Client: The target is egg-white cystatin: EEGEGKLPGFPRPMNPNDPGVRRAARFGVYRYNNSSNDIFLFKESRITKAMVQVVRGLKYMLNVEIGRTVCDKRGHSNLDSCDFQKKKKLCYFEVWTIPWLQRVQVLLALCH

The starting nanobody, numbered sequentially like the target, is: EVQLVESGGGLVQAGGSLRLSCVASGIISDDDVLAWYRQPPGNERDWVATILDTVTEYADSVKGRFTVSRDNAKNTLYLQMNSLEPEDTATYYCWDFSRNIWGQGTLVTVSS

Computed backbone of the complex, before any changes:
Amino acid sequence: EEGEGKLPGFPRPMNPNDPGVRRAARFGVYRYNNSSNDIFLFKESRITKAMVQVVRGLKYMLNVEIGRTVCDKRGHSNLDSCDFQKKKKLCYFEVWTIPWLQRVQVLLALCH
Amino acid sequence: EVQLVESGGGLVQAGGSLRLSCVASGIISDDDVLAWYRQPPGNERDWVATILDTVTEYADSVKGRFTVSRDNAKNTLYLQMNSLEPEDTATYYCWDFSRNIWGQGTLVTVSS
């Protein structure tokens, strides 16, 4: 049976403002910054779509707009305090969390 | 209201190639996250590949053998499958994350 009748195990919409969603987005951003060739850090500016799938934990599937900040990648800046520049990218992140074990793994990070 | 229709599946001998198509009835853009999944007989759907714009990621089991691509002018997502193995036998589905819609699937059977 396809569609909504196959819960749990299928992705379901989640509020982009949910604290778990926001945390997952930040981990996606860490992954992006770690692999990026840009000299500036990027930070999440808007979570445009969020879904969650119950697996062995929670798998978050997120569309996140990220923006380049004024903070240098080699600095020790707190991302929360970094002001945005104009450059933006649209990203798709998949982040797997096991909340009761306090574990987070970024499974996918695609940005363009 | 967008629908996805997969095609191109069939019977192929091990080592062979197939190209799957997924045609969207509406406009797809570089911002849309599109993916291929597959469901082997009697098993759950497994992730195969995801594309955002030109950025792609693949499951380890298909890396180097499968290539995902898109042609926005034709509203079509492709999966080029080379060096097919019997373990690739599955119904292949395309997924549009942005709209949370799935196609109805196309069966690929790889015989030894």

Consultant: All structures and binding changes here are computed predictions, not measurements.

Client: How does p.Val55Leu/p.Ser98Glu compare with the starting baseline in affinity?

Consultant: It is predicted to fall far short. The binder's Val55, in CDR2, rests on target Leu110, and its Ser98, in CDR3, grazes target Lys49 and Asn63. The variant has no reliable pose, and either mutation could be responsible.

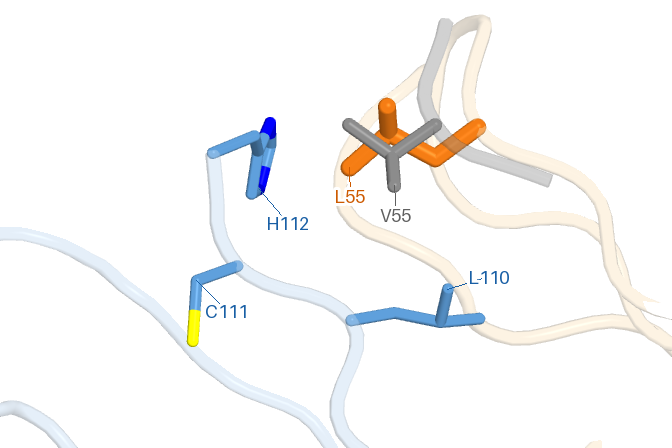
The p.Val55Leu site beside target Leu110, Cys111 and His112, with the old side chain gray, the new orange and target residues blue. In every panel, a dashed line is a polar contact in that particular model; the description keeps to bonds found in a majority of the models.

Client: Is p.Ser98Glu alone affinity-enhancing, affinity-reducing or neutral?

Consultant: Strongly affinity-reducing in the prediction, again without a dependable pose. Glutamate might seem suited to target Lys49, but this spot may favor a small polar residue.

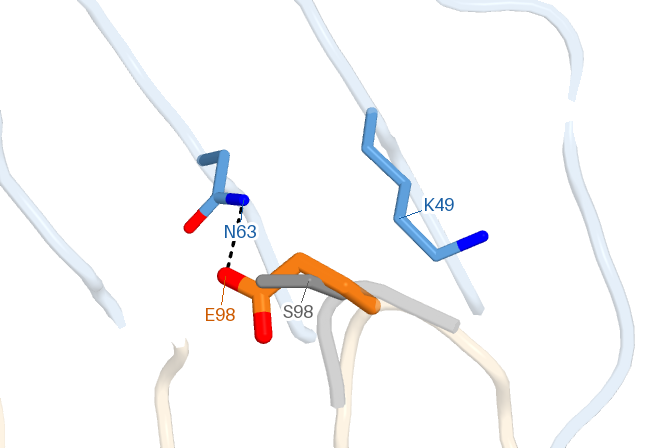
The p.Ser98Glu site near target Lys49 and Asn63.

Client: Would p.Phe97Tyr/p.Ser98Asn make binding worse or better?

Consultant: Much worse, as modelled, with no trustworthy pose. Phe97 in CDR3 nestles among target Lys49, Met51, Met61, Leu62, Asn63 and Tyr92. Burying a hydroxyl there could be costly, but Ser98 changes too.

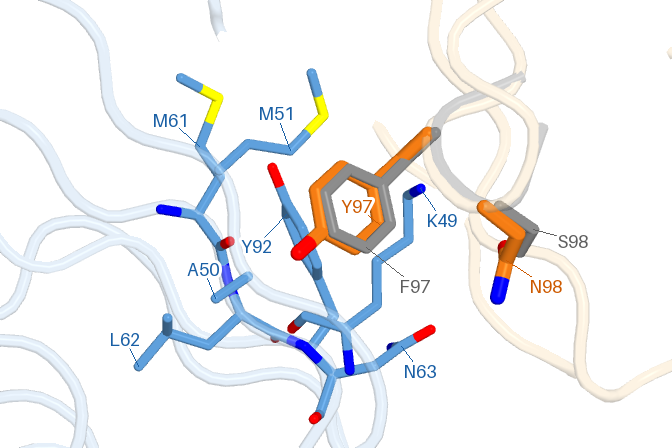
Mutations p.Phe97Tyr/p.Ser98Asn on the baseline pose, near target Met51, Met61 and Tyr92.

Client: How would binding shift with p.Asp53Tyr?

Consultant: It is predicted to strengthen. Asp53 in CDR2 touches and hydrogen-bonds to target His112. Tyrosine gives up the bond but keeps the contact, suggesting that a broad ring serves better here. This becomes the baseline.

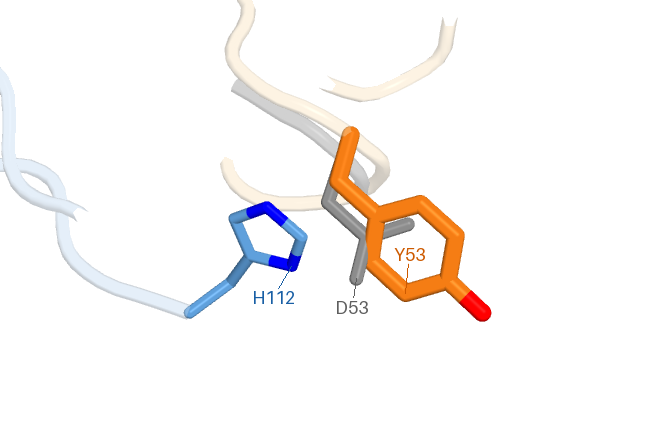
The p.Asp53Tyr site beside target His112.

Client: Is binding better after p.Val55Tyr/p.Ser98Tyr?

Consultant: No, it is expected to be far worse. Two bulky rings replace small side chains near target Leu110 and Lys49, and no credible pose emerges. Crowding at either site is possible.

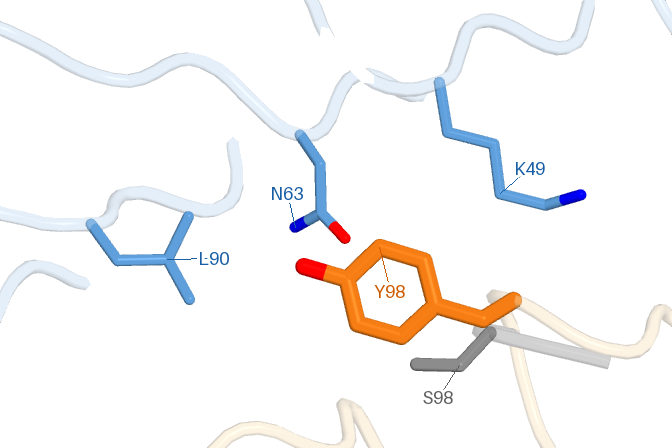
The p.Ser98Tyr site on the baseline pose, near target Lys49, Asn63 and Leu90.

Client: How does p.Phe97Ile/p.Ile101Phe compare with the baseline?

Consultant: Its predicted affinity falls short. Of Phe97's target partners, isoleucine keeps only Tyr92. CDR3 position 101, previously without a steady partner, now reaches target Glu1. The lost aromatic packing is the likelier cause, though it is not isolated.

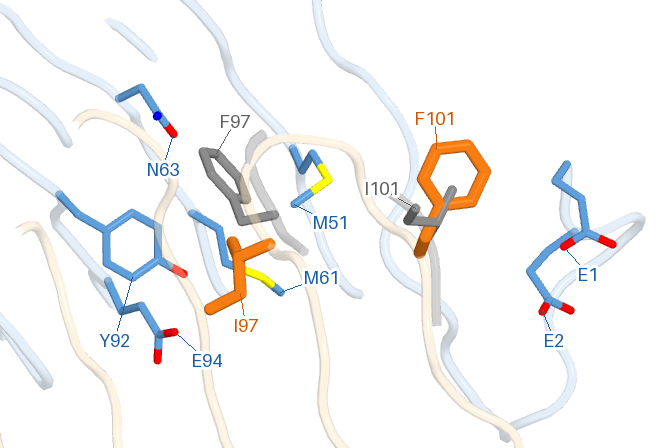
Mutations p.Phe97Ile/p.Ile101Phe with target Glu1, Met51, Met61 and Tyr92.

Client: How would you categorise p.Asp31Leu/p.Glu57Asp?

Consultant: Sharply affinity-reducing, by prediction, with no convincing pose. Asp31 in CDR1 touches target Leu90 and hydrogen-bonds to His112, which leucine's side chain cannot do. Glu57 in CDR2 lies against target Leu108 and Leu110, which the shorter aspartate may struggle to reach.

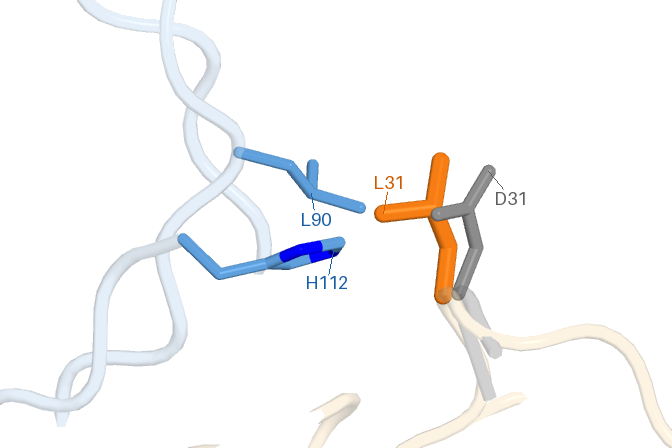
The p.Asp31Leu site on the baseline pose, beside target Leu90 and His112.

Client: Would p.Val55Tyr/p.Ser98Ala help or hurt?

Consultant: It would hurt badly in the model, leaving the pose unresolved. Alanine is unlikely to crowd anything, so the binder may miss Ser98's hydroxyl, or Tyr55 may fit poorly against target Leu110.

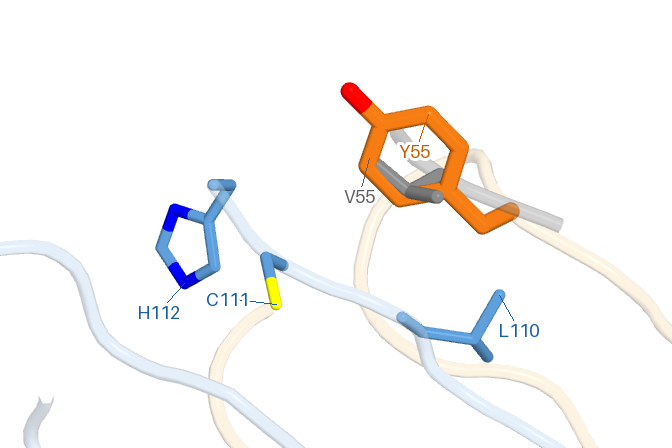
The p.Val55Tyr site beside target Leu110, Cys111 and His112.

Client: What happens to binding with p.Asp30His/p.Tyr53Pro?

Consultant: It is predicted to weaken greatly, and no firm pose remains. Asp30 in CDR1 only brushes target His112, whereas Tyr53 leans on it. Proline removes that ring and restricts the backbone, possibly distorting CDR2.

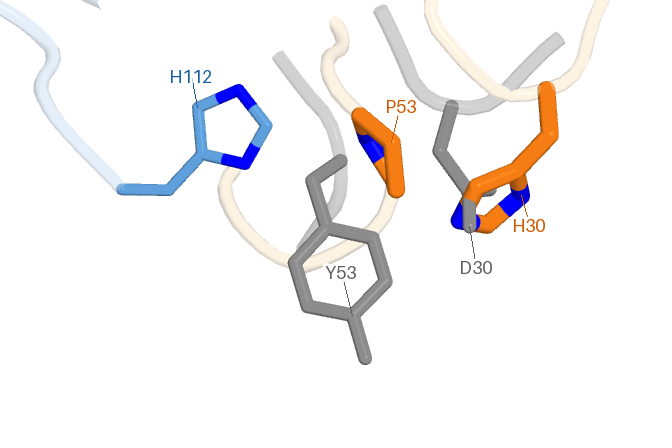
Mutations p.Asp30His/p.Tyr53Pro near target His112.

Client: Does p.Trp95Asp improve binding?

Consultant: No, computed binding is far worse, without a reliable pose. Trp95 in CDR3 covers target Pro11 and Met61. A small charged residue is presumably a poor substitute against these nonpolar groups.

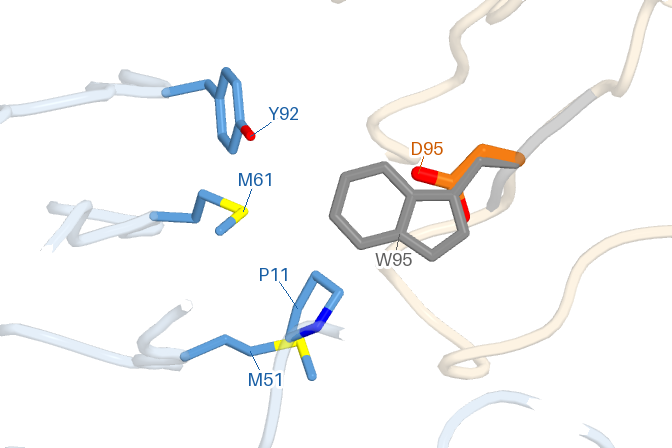
The p.Trp95Asp site on the baseline pose, near target Pro11, Met51 and Met61.

Client: Where does p.Val33Phe/p.Ile101Leu stand against the baseline?

Consultant: Far below it in predicted affinity, with no settled pose. Val33 in CDR1 sits against target Tyr92, while Ile101 has no steady partner. Phenylalanine may overfill that space, although the pair cannot be separated.

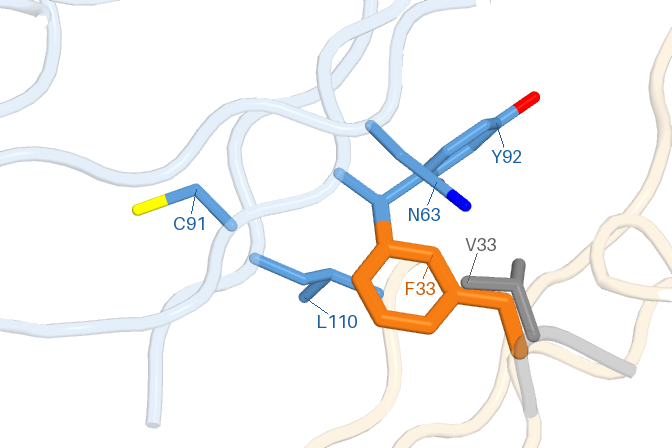
The p.Val33Phe site near target Asn63, Tyr92 and Leu110.

Client: Which category fits p.Leu52Asn/p.Ser98Gln?

Consultant: Heavily affinity-reducing, as computed. Leu52 in CDR2 contacts target Leu90, Cys91, Leu110 and His112. The variant docks differently: Asn52 meets target Val54 and Trp100 and hydrogen-bonds to the Gly57 backbone, while Gln98 skims target Asp18, Pro19 and Arg23. A polar residue may suit the original greasy patch poorly, but Ser98 is also lost.

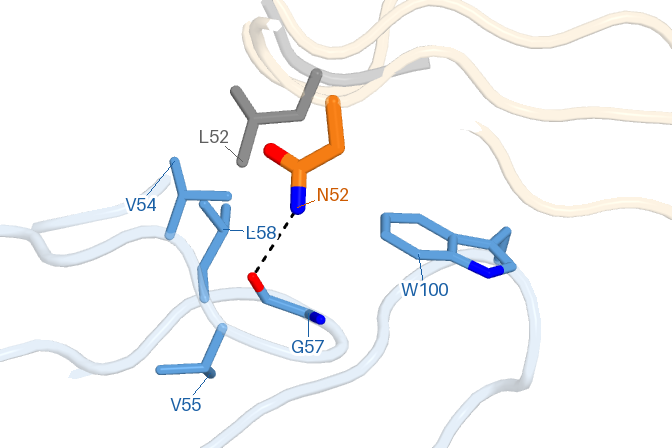
The p.Leu52Asn site, with the old binder laid onto the new pose, near target Val54, Gly57 and Trp100.

Client: Would p.Leu52Phe/p.Thr54Ser leave binding worse or better?

Consultant: Better, the prediction says. Phe52 keeps target Leu90, Cys91 and Leu110 and trades His112 for Tyr92, while neither residue at CDR2 position 54 makes steady contact. The pose shifts, so Tyr53 reaches target Leu90 and Asn100 hydrogen-bonds to the target's Pro11 backbone. Binder Asp31, Thr50 and Trp95 lose target Leu90, Leu110 and Pro11, respectively. The new ring plausibly fills the patch better, but both mutations enter the baseline together.

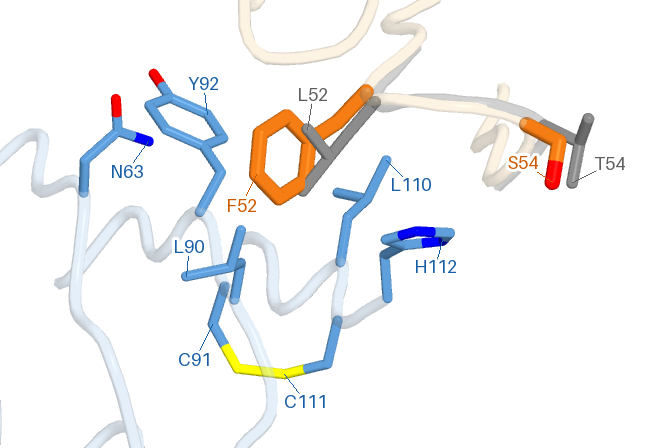
Mutations p.Leu52Phe/p.Thr54Ser with target Leu90, Cys91, Tyr92 and Leu110.

Client: How would binding respond to p.Tyr53Leu/p.Trp95Asn?

Consultant: It is expected to weaken greatly. Leu53 retains target Leu90 and His112, but Asn95 loses target Met61, and the bond from Asn100 disappears. Thr50 regains target Leu110 and Ser54 hydrogen-bonds to His112, apparently without compensating. As with aspartate, losing Trp95's ring is the main suspect.

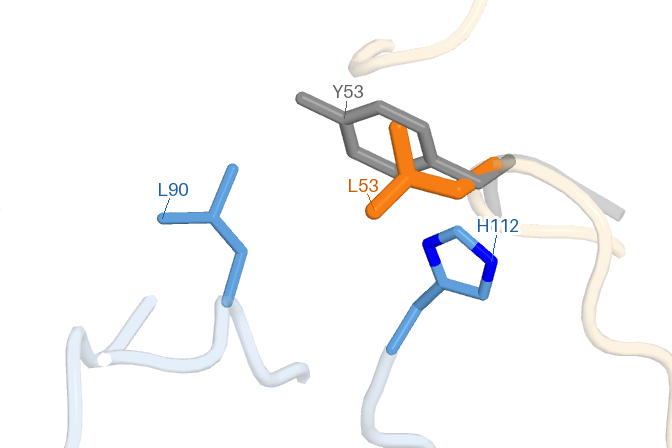
The p.Tyr53Leu site beside target Leu90 and His112.

Client: Is binding better after p.Phe52Leu/p.Thr56Phe?

Consultant: No, far worse in the model. Leu52 keeps target Leu90 and Cys91 but loses Tyr92 and Leu110, while CDR2 position 56 still only grazes target Leu110. Thr50 and Trp95 touch target Leu110 and Pro11, respectively, but Tyr53 loses Leu90, Glu57 loses Leu110 and Asn100 loses its bond. This fits a preference for Phe52, though Phe56 may contribute.

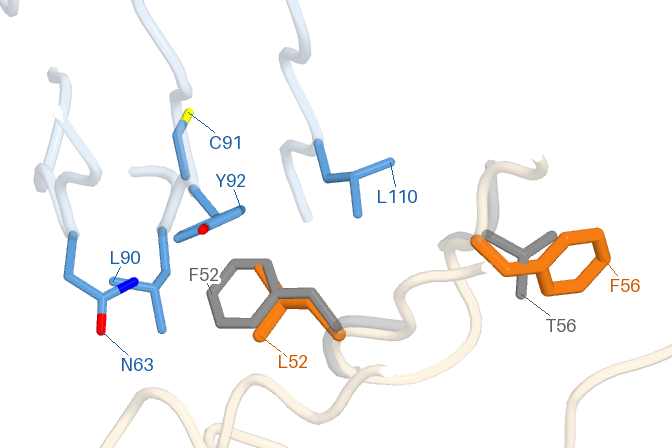
Mutations p.Phe52Leu/p.Thr56Phe with target Leu90, Tyr92 and Leu110.

Client: How does p.Val55Leu/p.Asn100Asp compare with the baseline?

Consultant: It is predicted to outperform it, and is kept. Leu55 adds target Cys111 to valine's Leu110 and His112. Asp100 in CDR3 stays on target Met51 but drops the Pro11 bond. Framework Arg45 gains target Phe10, and Trp95 gains Pro11 and Met51, while Glu57 loses Leu110 and Ser98 loses a backbone hydrogen bond to Lys49. Leucine's longer reach may help, though neither mutation is isolated. Its earlier setback probably came from the accompanying Glu98.

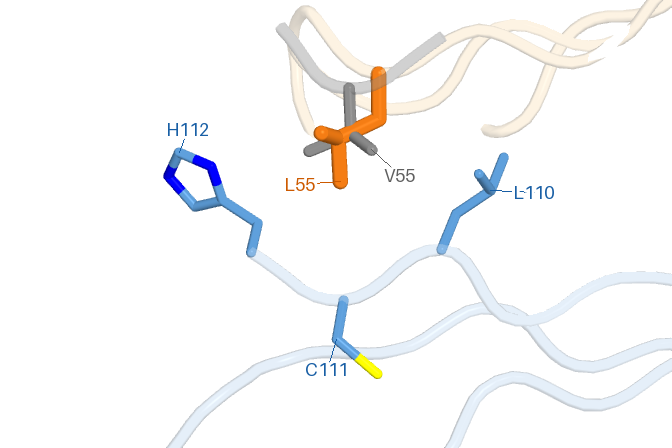
The p.Val55Leu site beside target Leu110, Cys111 and His112.

Client: Which design is best overall?

Consultant: That one, carrying p.Leu52Phe/p.Asp53Tyr/p.Thr54Ser/p.Val55Leu/p.Asn100Asp. Its predicted binding is far better than the start's, and its modelled interface is confident.

Its sequence is: EVQLVESGGGLVQAGGSLRLSCVASGIISDDDVLAWYRQPPGNERDWVATIFYSLTEYADSVKGRFTVSRDNAKNTLYLQMNSLEPEDTATYYCWDFSRDIWGQGTLVTVSS

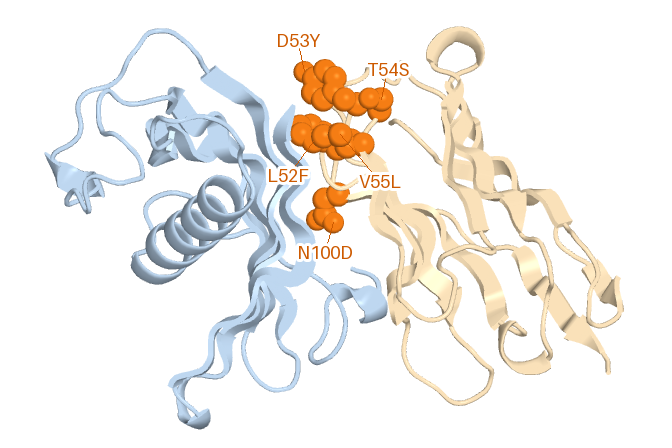
The final complex, with the target pale blue, the binder pale orange and side chains differing from the start as orange spheres.

Client: What does this target want from a binder?

Consultant: The predictions favor nonpolar and aromatic cover across its strands. In CDR2, that means Phe52 over target Leu90, Cys91, Tyr92 and Leu110, Tyr53 against His112, and Leu55 along Leu110 to His112. In CDR3, it means the rings of Trp95 and Phe97 on target Met51 and Met61, with Trp95 also reaching Pro11. Binder Val33 and Thr50 flank target Tyr92, Trp47 and Glu57 meet Leu108, and Arg45 and Trp102 meet Phe10.

They disfavor small polar residues at binder position 95 and replacing Ser98, despite its light contacts, although only glutamate there appears alone. Evidence from paired mutations also cautions against replacing Phe97, or placing rings at binder positions 33 and 55, asparagine at 52 or proline at 53.